# Mutating a nanobody against Fusobacterium RelE

A phenylalanine stood out from a helix of the target, its aromatic ring surrounded by glutamates and lysines. The target was the addiction module toxin RelE from Fusobacterium, and the binder was a nanobody. All structures here were computed rather than measured, so every effect on binding is a prediction.

Target sequence: MEIRYKNKRIRDICENEKKAIKKYNKIIAEKLIFSIEFLKNSKSLKDVADYNNFRLHELKYERKGQFAIDLGKTTGYRLIIEPVTVNKENEIISYESINIVEIMEVSNHYE

Starting nanobody: QLQLVESGGGLVQPGGSLRLSCEASGFTVSDNIMYWYRQAPGKQRELVAFISSGGETLYADSVKGRFTISRDNAKNTVYLQMNSLRPEDTAIYYCVTLIDSDDDANRYWGKGTPVTVSS

Structure prediction before any mutation:
Amino acid sequence: MEIRYKNKRIRDICENEKKAIKKYNKIIAEKLIFSIEFLKNSKSLKDVADYNNFRLHELKYERKGQFAIDLGKTTGYRLIIEPVTVNKENEIISYESINIVEIMEVSNHYE
Amino acid sequence: QLQLVESGGGLVQPGGSLRLSCEASGFTVSDNIMYWYRQAPGKQRELVAFISSGGETLYADSVKGRFTISRDNAKNTVYLQMNSLRPEDTAIYYCVTLIDSDDDANRYWGKGTPVTVSS
Repeated sequence: MEIRYKNKRIRDICENEKKAIKKYNKIIAEKLIFSIEFLKNSKSLKDVADYNNFRLHELKYERKGQFAIDLGKTTGYRLIIEPVTVNKENEIISYESINIVEIMEVSNHYE
Repeated sequence: QLQLVESGGGLVQPGGSLRLSCEASGFTVSDNIMYWYRQAPGKQRELVAFISSGGETLYADSVKGRFTISRDNAKNTVYLQMNSLRPEDTAIYYCVTLIDSDDDANRYWGKGTPVTVSS
């Protein structure tokens, strides 16, 4: 799957474990790096949805159209991603058609 | 001083098996993320397999069910067991880890071990 980043700061954190450790800790950093490699190795958002440990779900209200991925069951941290499509409302039904995502942020209070 | 030394590459017939080894020094394999990458002639480097410090594994779709990444912590070594080899697996295989760096080039690459799958 193609990965895009909202900005350079997010790219640096997602691609550099040491920067992620400085910002969070070793546990969060490893979960983040794993999730990025998983996304890169996936064909579509369907593969992400089928990985139960991620608990992929769509966000609501002002974040509608964005999705959350768990960065470890007990950490409370989430990776926020947005499909890069022309028709976001219809893409929720067809995860197989979503093959480009943008990494928006790492958050511990998204709900 | 970091070192990654790959071995076990060679010439093998289609359907054959090889086990690649990566002996690490200067850091502990079980405390770090370890990768196998490969590069075929004229192609970009691509991920083959990943193992986290916690033992989570990830495989490229092209090798799932045929390749297995593992480690032996007593020998500070990572392995890639390659079964049911195909001509498209022909590449230089690299052992890779993350390094302590503040720039975008945060991966340390071994020298590589060549694998040729040909009849």

Residues are numbered sequentially along each chain, without an antibody numbering scheme.

That phenylalanine, RelE Phe34, lay against Phe50 and Glu56 in the nanobody's second binding loop, CDR2. Nearby, RelE Glu37 met side chains from all three loops, while CDR3 also reached the target's residues 15 to 18. Each variant was built on the current lead, the best design so far, which at first was the starting nanobody.

## Variant 1: S52L

S52L left predicted binding about the same and was not kept. In CDR2, Ser52 had made no steady contact, whereas leucine rested against RelE Phe34. Nanobody Leu58 also shifted toward that ring and away from RelE Glu37, while nanobody Glu56 and Tyr35 lost packing contacts. The gains and losses may have cancelled.

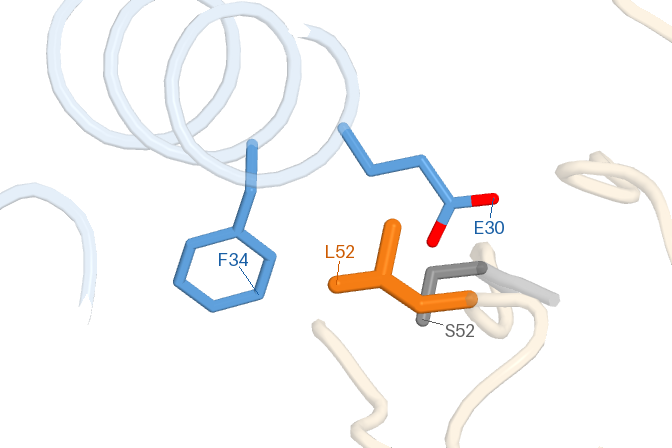
S52L is shown near RelE Glu30 and Phe34, with the old side chain gray, the new one orange and target residues blue. Throughout, dashed lines are the polar contacts of just the one model drawn; the description keeps to bonds found in a majority of the models.

## Variant 2: D31Y

With D31Y, predicted binding was weaker. Asp31 of CDR1 had hydrogen-bonded to RelE Lys26 through the backbone, and the tyrosine variant could not be placed reliably. A backbone bond can survive a change of side chain, so the contacts did not explain this result.

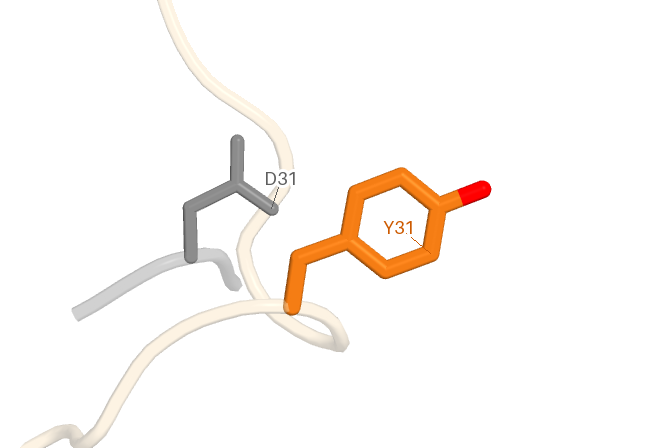
D31Y is shown with no target residue close enough to draw.

## Variant 3: S53K and E56L

Together, S53K and E56L weakened predicted binding. In CDR2, Ser53 had hydrogen-bonded to RelE Glu30, while Glu56 had formed a salt bridge with RelE Lys31 and leaned on Phe34. No dependable complex emerged. Lysine is much longer than serine and leucine cannot pair with a charge, so either mutation could have been responsible.

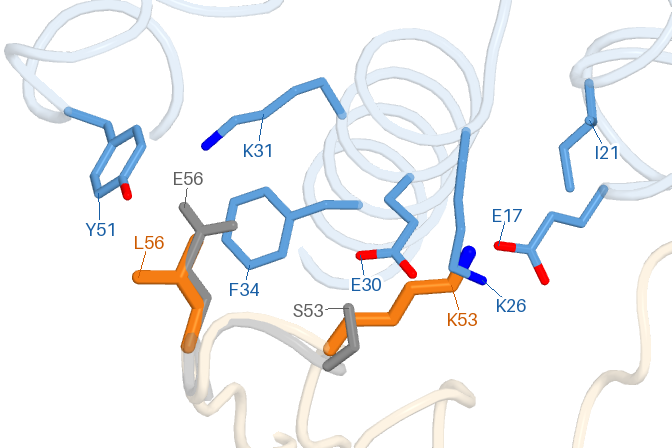
S53K and E56L are laid onto the earlier pose, near RelE residues including Glu30, Lys31 and Phe34.

## Variant 4: R107Y

Predicted binding was weaker after R107Y. Arg107 in CDR3 had formed a salt bridge with RelE Glu37, and with tyrosine the nanobody's position became uncertain. Tyrosine offers bulk and a hydroxyl but no positive charge, which probably suited this acidic neighbor less well.

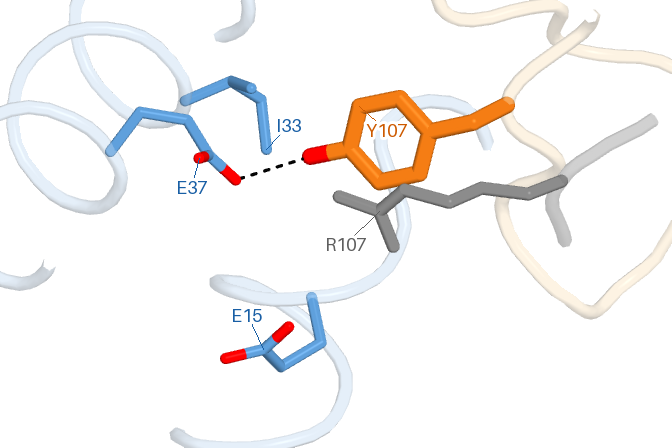
R107Y appears beside RelE Glu15, Ile33 and Glu37.

## Variant 5: R107S

R107S also gave weaker predicted binding. The short, neutral serine could not reproduce the salt bridge to RelE Glu37, and no reliable arrangement was found. Since a large and a small polar replacement both fell short, arginine's charge and reach seemed the likely requirements.

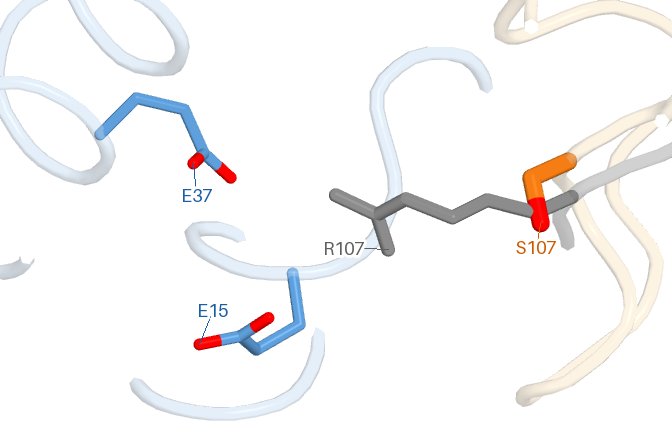
R107S is drawn with RelE Glu15 and Glu37.

## Variant 6: F50W and L98R

The pair F50W and L98R made predicted binding weaker. Phe50 in CDR2 had lain against RelE Phe34 and Glu37, and Leu98 in CDR3 against RelE Glu17. The new complex was too uncertain to interpret. Both replacements were larger and may have crowded the interface, but their effects were not separated.

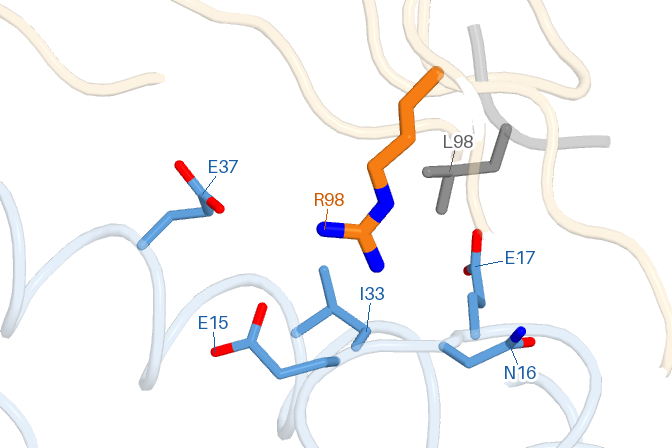
L98R is shown with RelE Glu15, Asn16, Glu17, Ile33 and Glu37.

## Variant 7: E56H

The E56H variant was predicted to bind more weakly. Glu56 had paired with RelE Lys31 while lying along Phe34, and histidine yielded no trustworthy placement. Its rigid, mostly neutral ring may have been a poor substitute for a flexible, acidic chain.

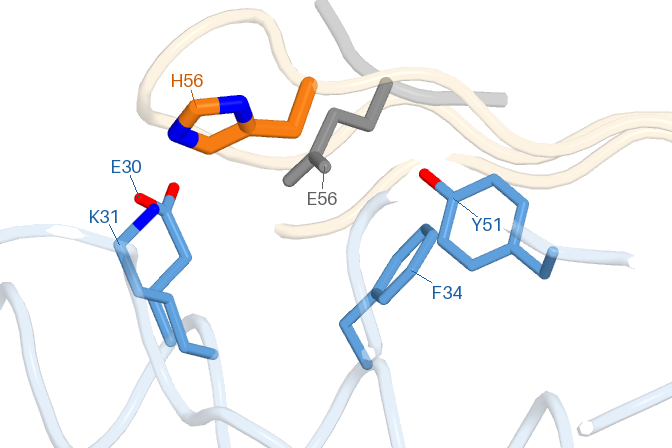
E56H appears among RelE Glu30, Lys31, Phe34 and Tyr51.

## Variant 8: L58A

L58A weakened predicted binding, leaving the starting nanobody as the current lead. Leu58 in CDR2 had spanned RelE Glu37, Phe38 and Asn41. The variant's contacts could not be established, but alanine's single methyl group was probably too small to cover that stretch of helix.

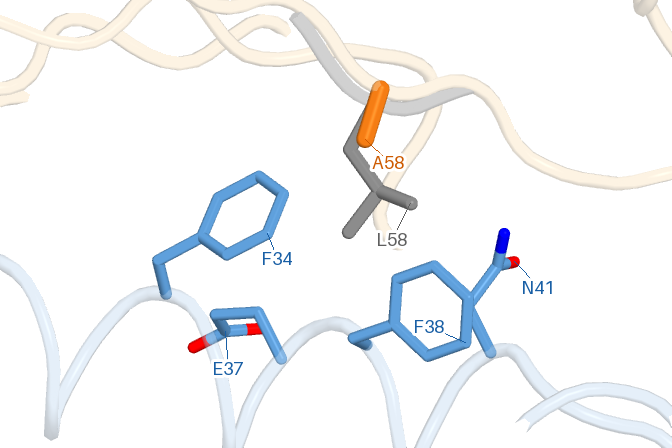
L58A is overlaid on the earlier pose beside RelE Phe34, Glu37, Phe38 and Asn41.

## Variant 9: Y35E and G54D

With Y35E and G54D, predicted binding was stronger, and both mutations entered the current lead. In CDR2, Gly54 had only grazed RelE Glu30, whereas Asp54 formed a salt bridge with RelE Lys31. Its neighbor Ser53 gained a backbone hydrogen bond to RelE Glu30.

In CDR1, Tyr35 had rested on RelE Glu37, and Glu35 now put a negative charge near that acid, which is normally unfavorable. The CDR2 gains plausibly outweighed this repulsion, although neither mutation was tested alone.

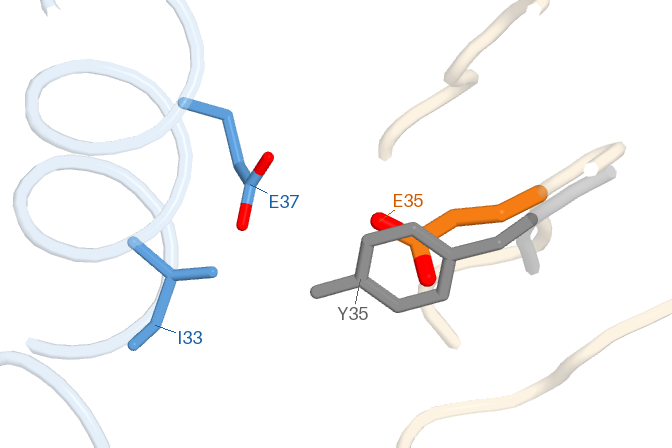
Y35E is drawn next to RelE Ile33 and Glu37.

## Variant 10: L58D

L58D made predicted binding much weaker than that of the current lead. Leu58 had nestled against RelE Glu37 and Phe38, and the variant lacked a credible docking position. Aspartate would remove nonpolar surface and bring a negative charge toward the target's glutamate, two likely penalties.

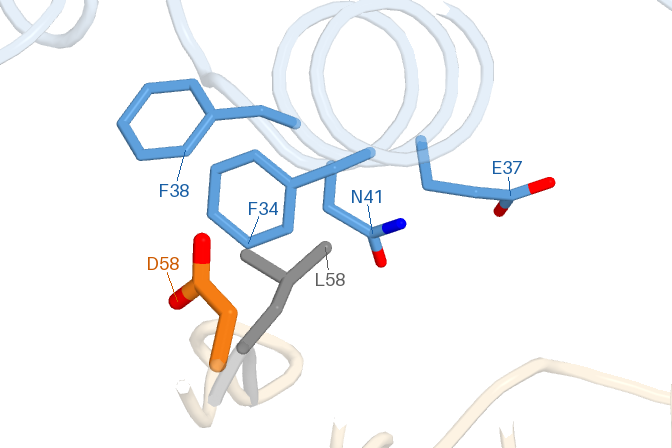
L58D is laid onto the earlier pose with RelE Phe34, Glu37, Phe38 and Asn41.

## Variant 11: D104S

Predicted binding became much weaker with D104S. Asp104 in CDR3 had no steady partner on RelE, yet the serine variant could not be positioned with confidence. The contacts offered no explanation, though the aspartate may have helped to shape the loop.

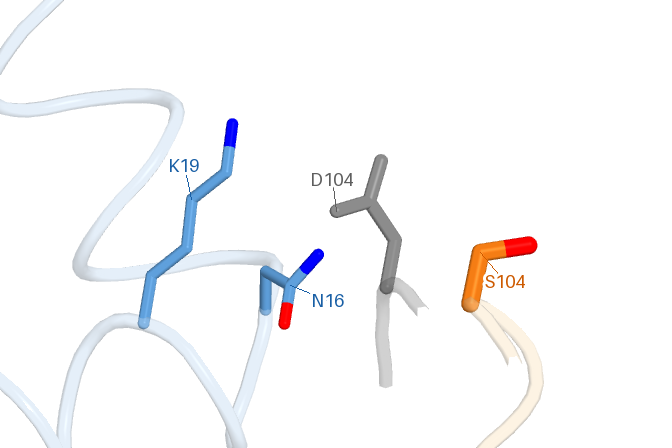
D104S is shown with RelE Asn16 and Lys19.

## Variant 12: S52I

S52I gave much stronger predicted binding and joined Y35E and G54D in the current lead. Ser52 had merely brushed RelE Glu30, but isoleucine settled against Lys31 and Phe34. Elsewhere, nanobody Asp61 gained a salt bridge to RelE Lys43, and nanobody Asp100 made contact with RelE Lys18.

A hydrocarbon side chain suits both an aromatic ring and the carbon stem of a lysine. Leucine had also reached RelE Phe34 without benefit, however, so the difference may have come from isoleucine's branching near the backbone or from the mutations acquired in between.

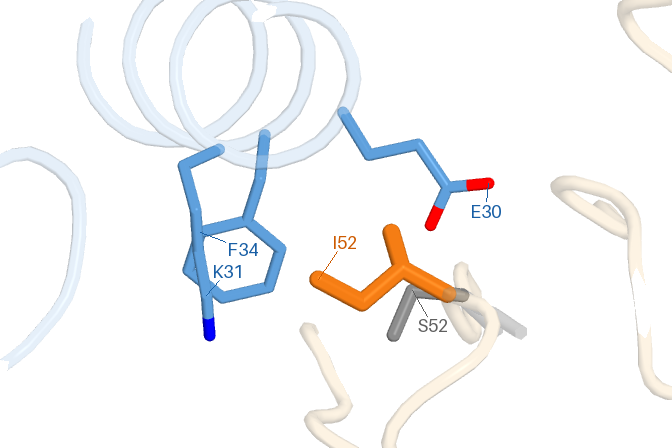
S52I appears beside RelE Glu30, Lys31 and Phe34.

## Variant 13: L58D

On the lead containing Ile52, L58D produced much weaker predicted binding. Here Leu58 had covered RelE Phe34, Glu37 and Phe38, and aspartate again left the complex poorly defined. The added packing at nanobody position 52 apparently could not compensate for an acid in this spot.

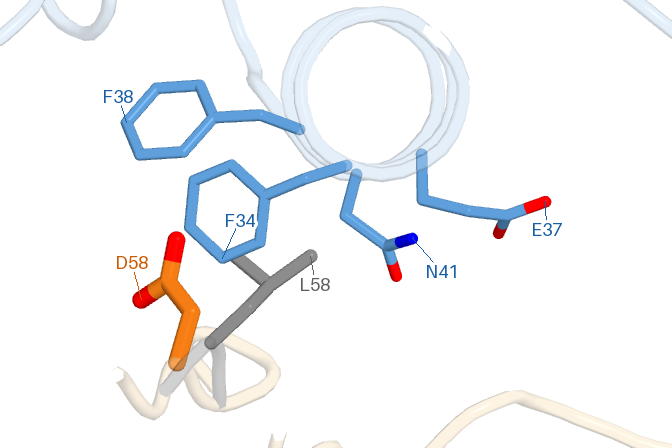
L58D is superimposed on the earlier pose near RelE Phe34, Glu37, Phe38 and Asn41.

## Variant 14: F50L and E56M

F50L with E56M left predicted binding essentially unchanged, and the current lead stayed. Leu50 retained the contacts with RelE Phe34 and Glu37 but lost the target's Ile33. Met56 lay against RelE Lys31, Phe34 and Tyr51, giving up glutamate's salt bridge to Lys31 and hydrogen bonds to Tyr51 and Asn53.

The nanobody's own Ile33 gained contact with RelE Glu17, while its Ile52, Asp61 and Asp100 lost contacts. Flexible methionine may have replaced polar bonds with packing, although the paired mutations left this uncertain.

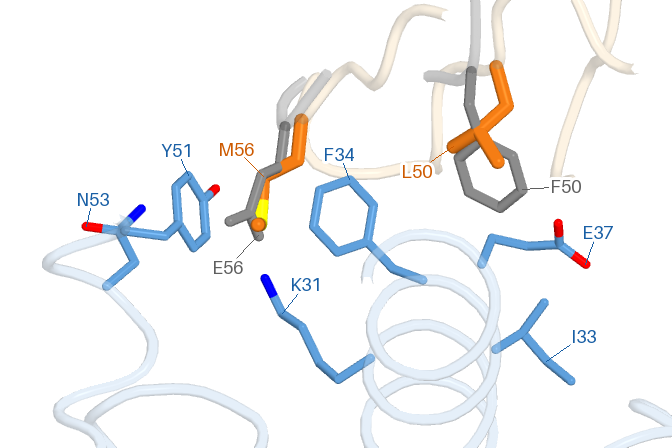
F50L and E56M are drawn with RelE Lys31, Ile33, Phe34, Glu37, Tyr51 and Asn53.

## Variant 15: D100L

D100L strengthened predicted binding and was carried into the current lead. In CDR3, Asp100 had rested against RelE Lys18. Leucine instead sat among RelE Ile21, Ala29, Glu30 and Ile33, a largely nonpolar patch whose burial probably helped.

Other contacts shifted too. Nanobody Leu98 and Ala105 gained packing against RelE Glu17, and nanobody Asp104 paired with RelE Lys18. The target's Glu37 lost both its unfavorable approach to nanobody Glu35 and its salt bridge to Arg107, and the bridge from nanobody Asp61 to RelE Lys43 also disappeared.

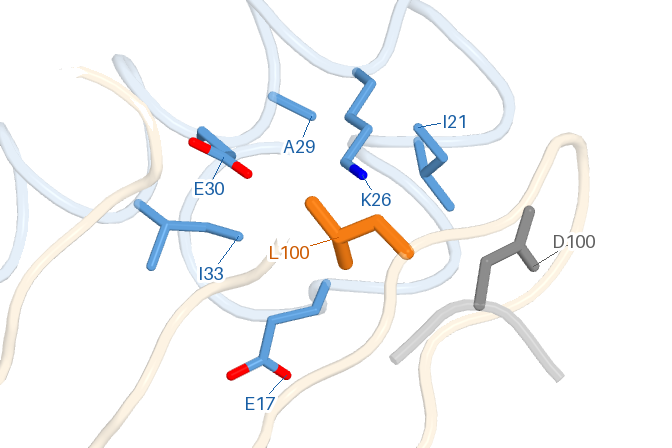
D100L is shown with the old binder laid onto the new pose, near RelE residues including Ile21, Ala29, Glu30 and Ile33.

## Variant 16: T57M

Predicted binding held about level with T57M, which was not retained. Threonine and methionine at this CDR2 position both only skimmed RelE Phe34. The longer side chain apparently found no additional surface to cover.

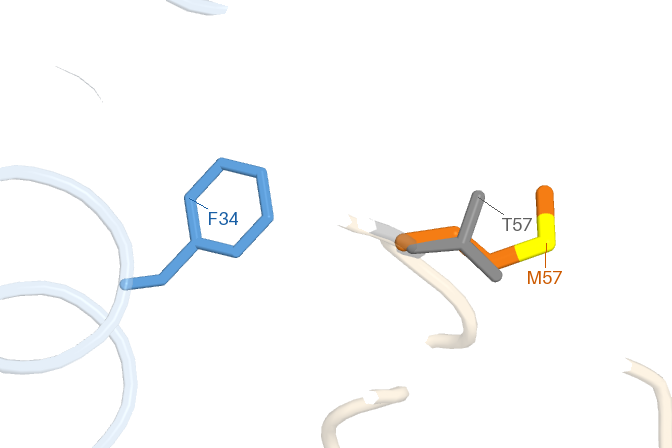
T57M appears with RelE Phe34.

## Variant 17: T57P and L100R

Combining T57P and L100R made predicted binding much weaker. Pro57, like threonine, scarcely reached RelE Phe34. Arg100 left the patch around RelE Ile21 and Ile33 to lie against Glu17, while nanobody Asp104 lost its salt bridge and Ala105 its packing. Charge at position 100 was a plausible cause, consistent with leucine's advantage over aspartate, but proline could also have strained CDR2.

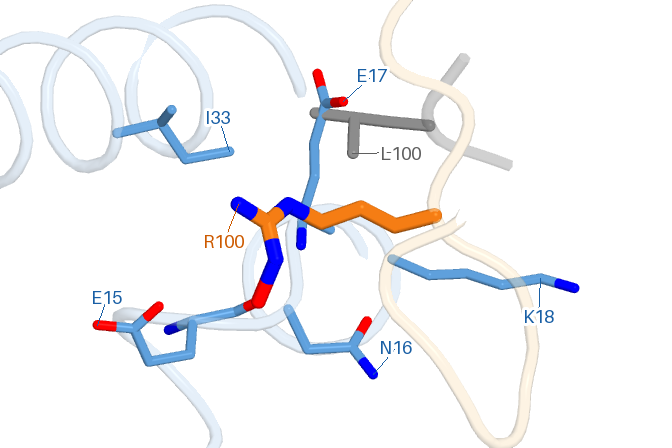
L100R is shown with the old binder laid onto the new pose, beside RelE Glu15, Asn16, Glu17, Lys18 and Ile33.

## Variant 18: I52Y and R107K

The variant carrying I52Y and R107K was predicted to bind much more weakly. Ile52 had touched RelE Phe34, and Arg107 by now formed a salt bridge with RelE Glu17. No convincing complex was obtained. Tyrosine may have been too bulky, or lysine may have lacked arginine's reach and bonding geometry despite keeping its charge.

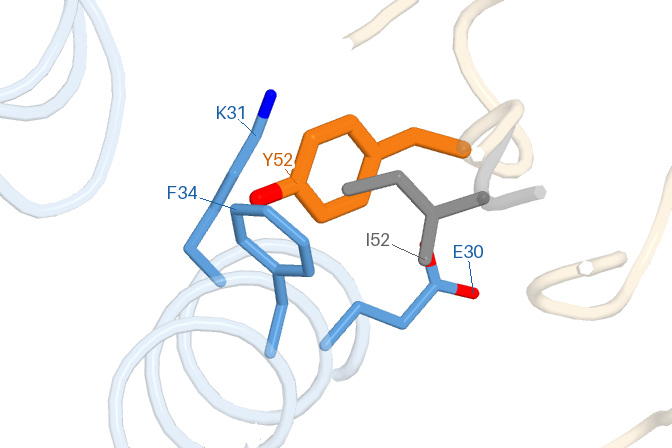
I52Y is drawn beside RelE Glu30, Lys31 and Phe34.

## The final design and what RelE favored

The best design was variant 15, carrying Y35E, S52I, G54D and D100L. Its interface was modeled with confidence, and its predicted binding was much stronger than that of the starting nanobody.

Final nanobody: QLQLVESGGGLVQPGGSLRLSCEASGFTVSDNIMEWYRQAPGKQRELVAFIISDGETLYADSVKGRFTISRDNAKNTVYLQMNSLRPEDTAIYYCVTLILSDDDANRYWGKGTPVTVSS

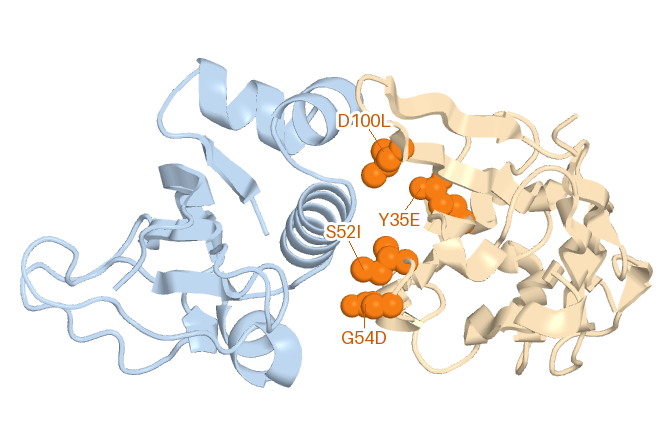
The whole final complex is shown with RelE pale blue, the nanobody pale orange and the side chains that differ from the start as orange spheres.

The predictions favored nonpolar side chains over two neighboring patches. Nanobody Phe50, Ile52 and Leu58 covered the helix face bearing RelE Phe34, Glu37 and Phe38, while nanobody Leu100 covered RelE Ile21, Ala29 and Ile33. Isoleucine at 52 and leucine at 100 were each supported by a single mutation, as was keeping leucine at 58.

Around these patches, the favored design matched the target's polar groups. Its Ser53 hydrogen-bonded to RelE Glu30, its Asp54 and Glu56 paired with RelE Lys31, its Asp104 with RelE Lys18, and its Arg107 with RelE Glu17. There was some latitude, since methionine was tolerated at nanobody position 57, and at 56 alongside Leu50.

Within the nanobody, the predictions argued against alanine or aspartate at 58, tyrosine at 31, histidine at 56, and removing the charge at 104 or 107. Larger residues at 50, 53 and 98, tyrosine at 52 and arginine at 100 were disfavored only in paired mutations. Overall, the models preferred well-fitted hydrophobic side chains against the RelE helices, bordered by complementary charges.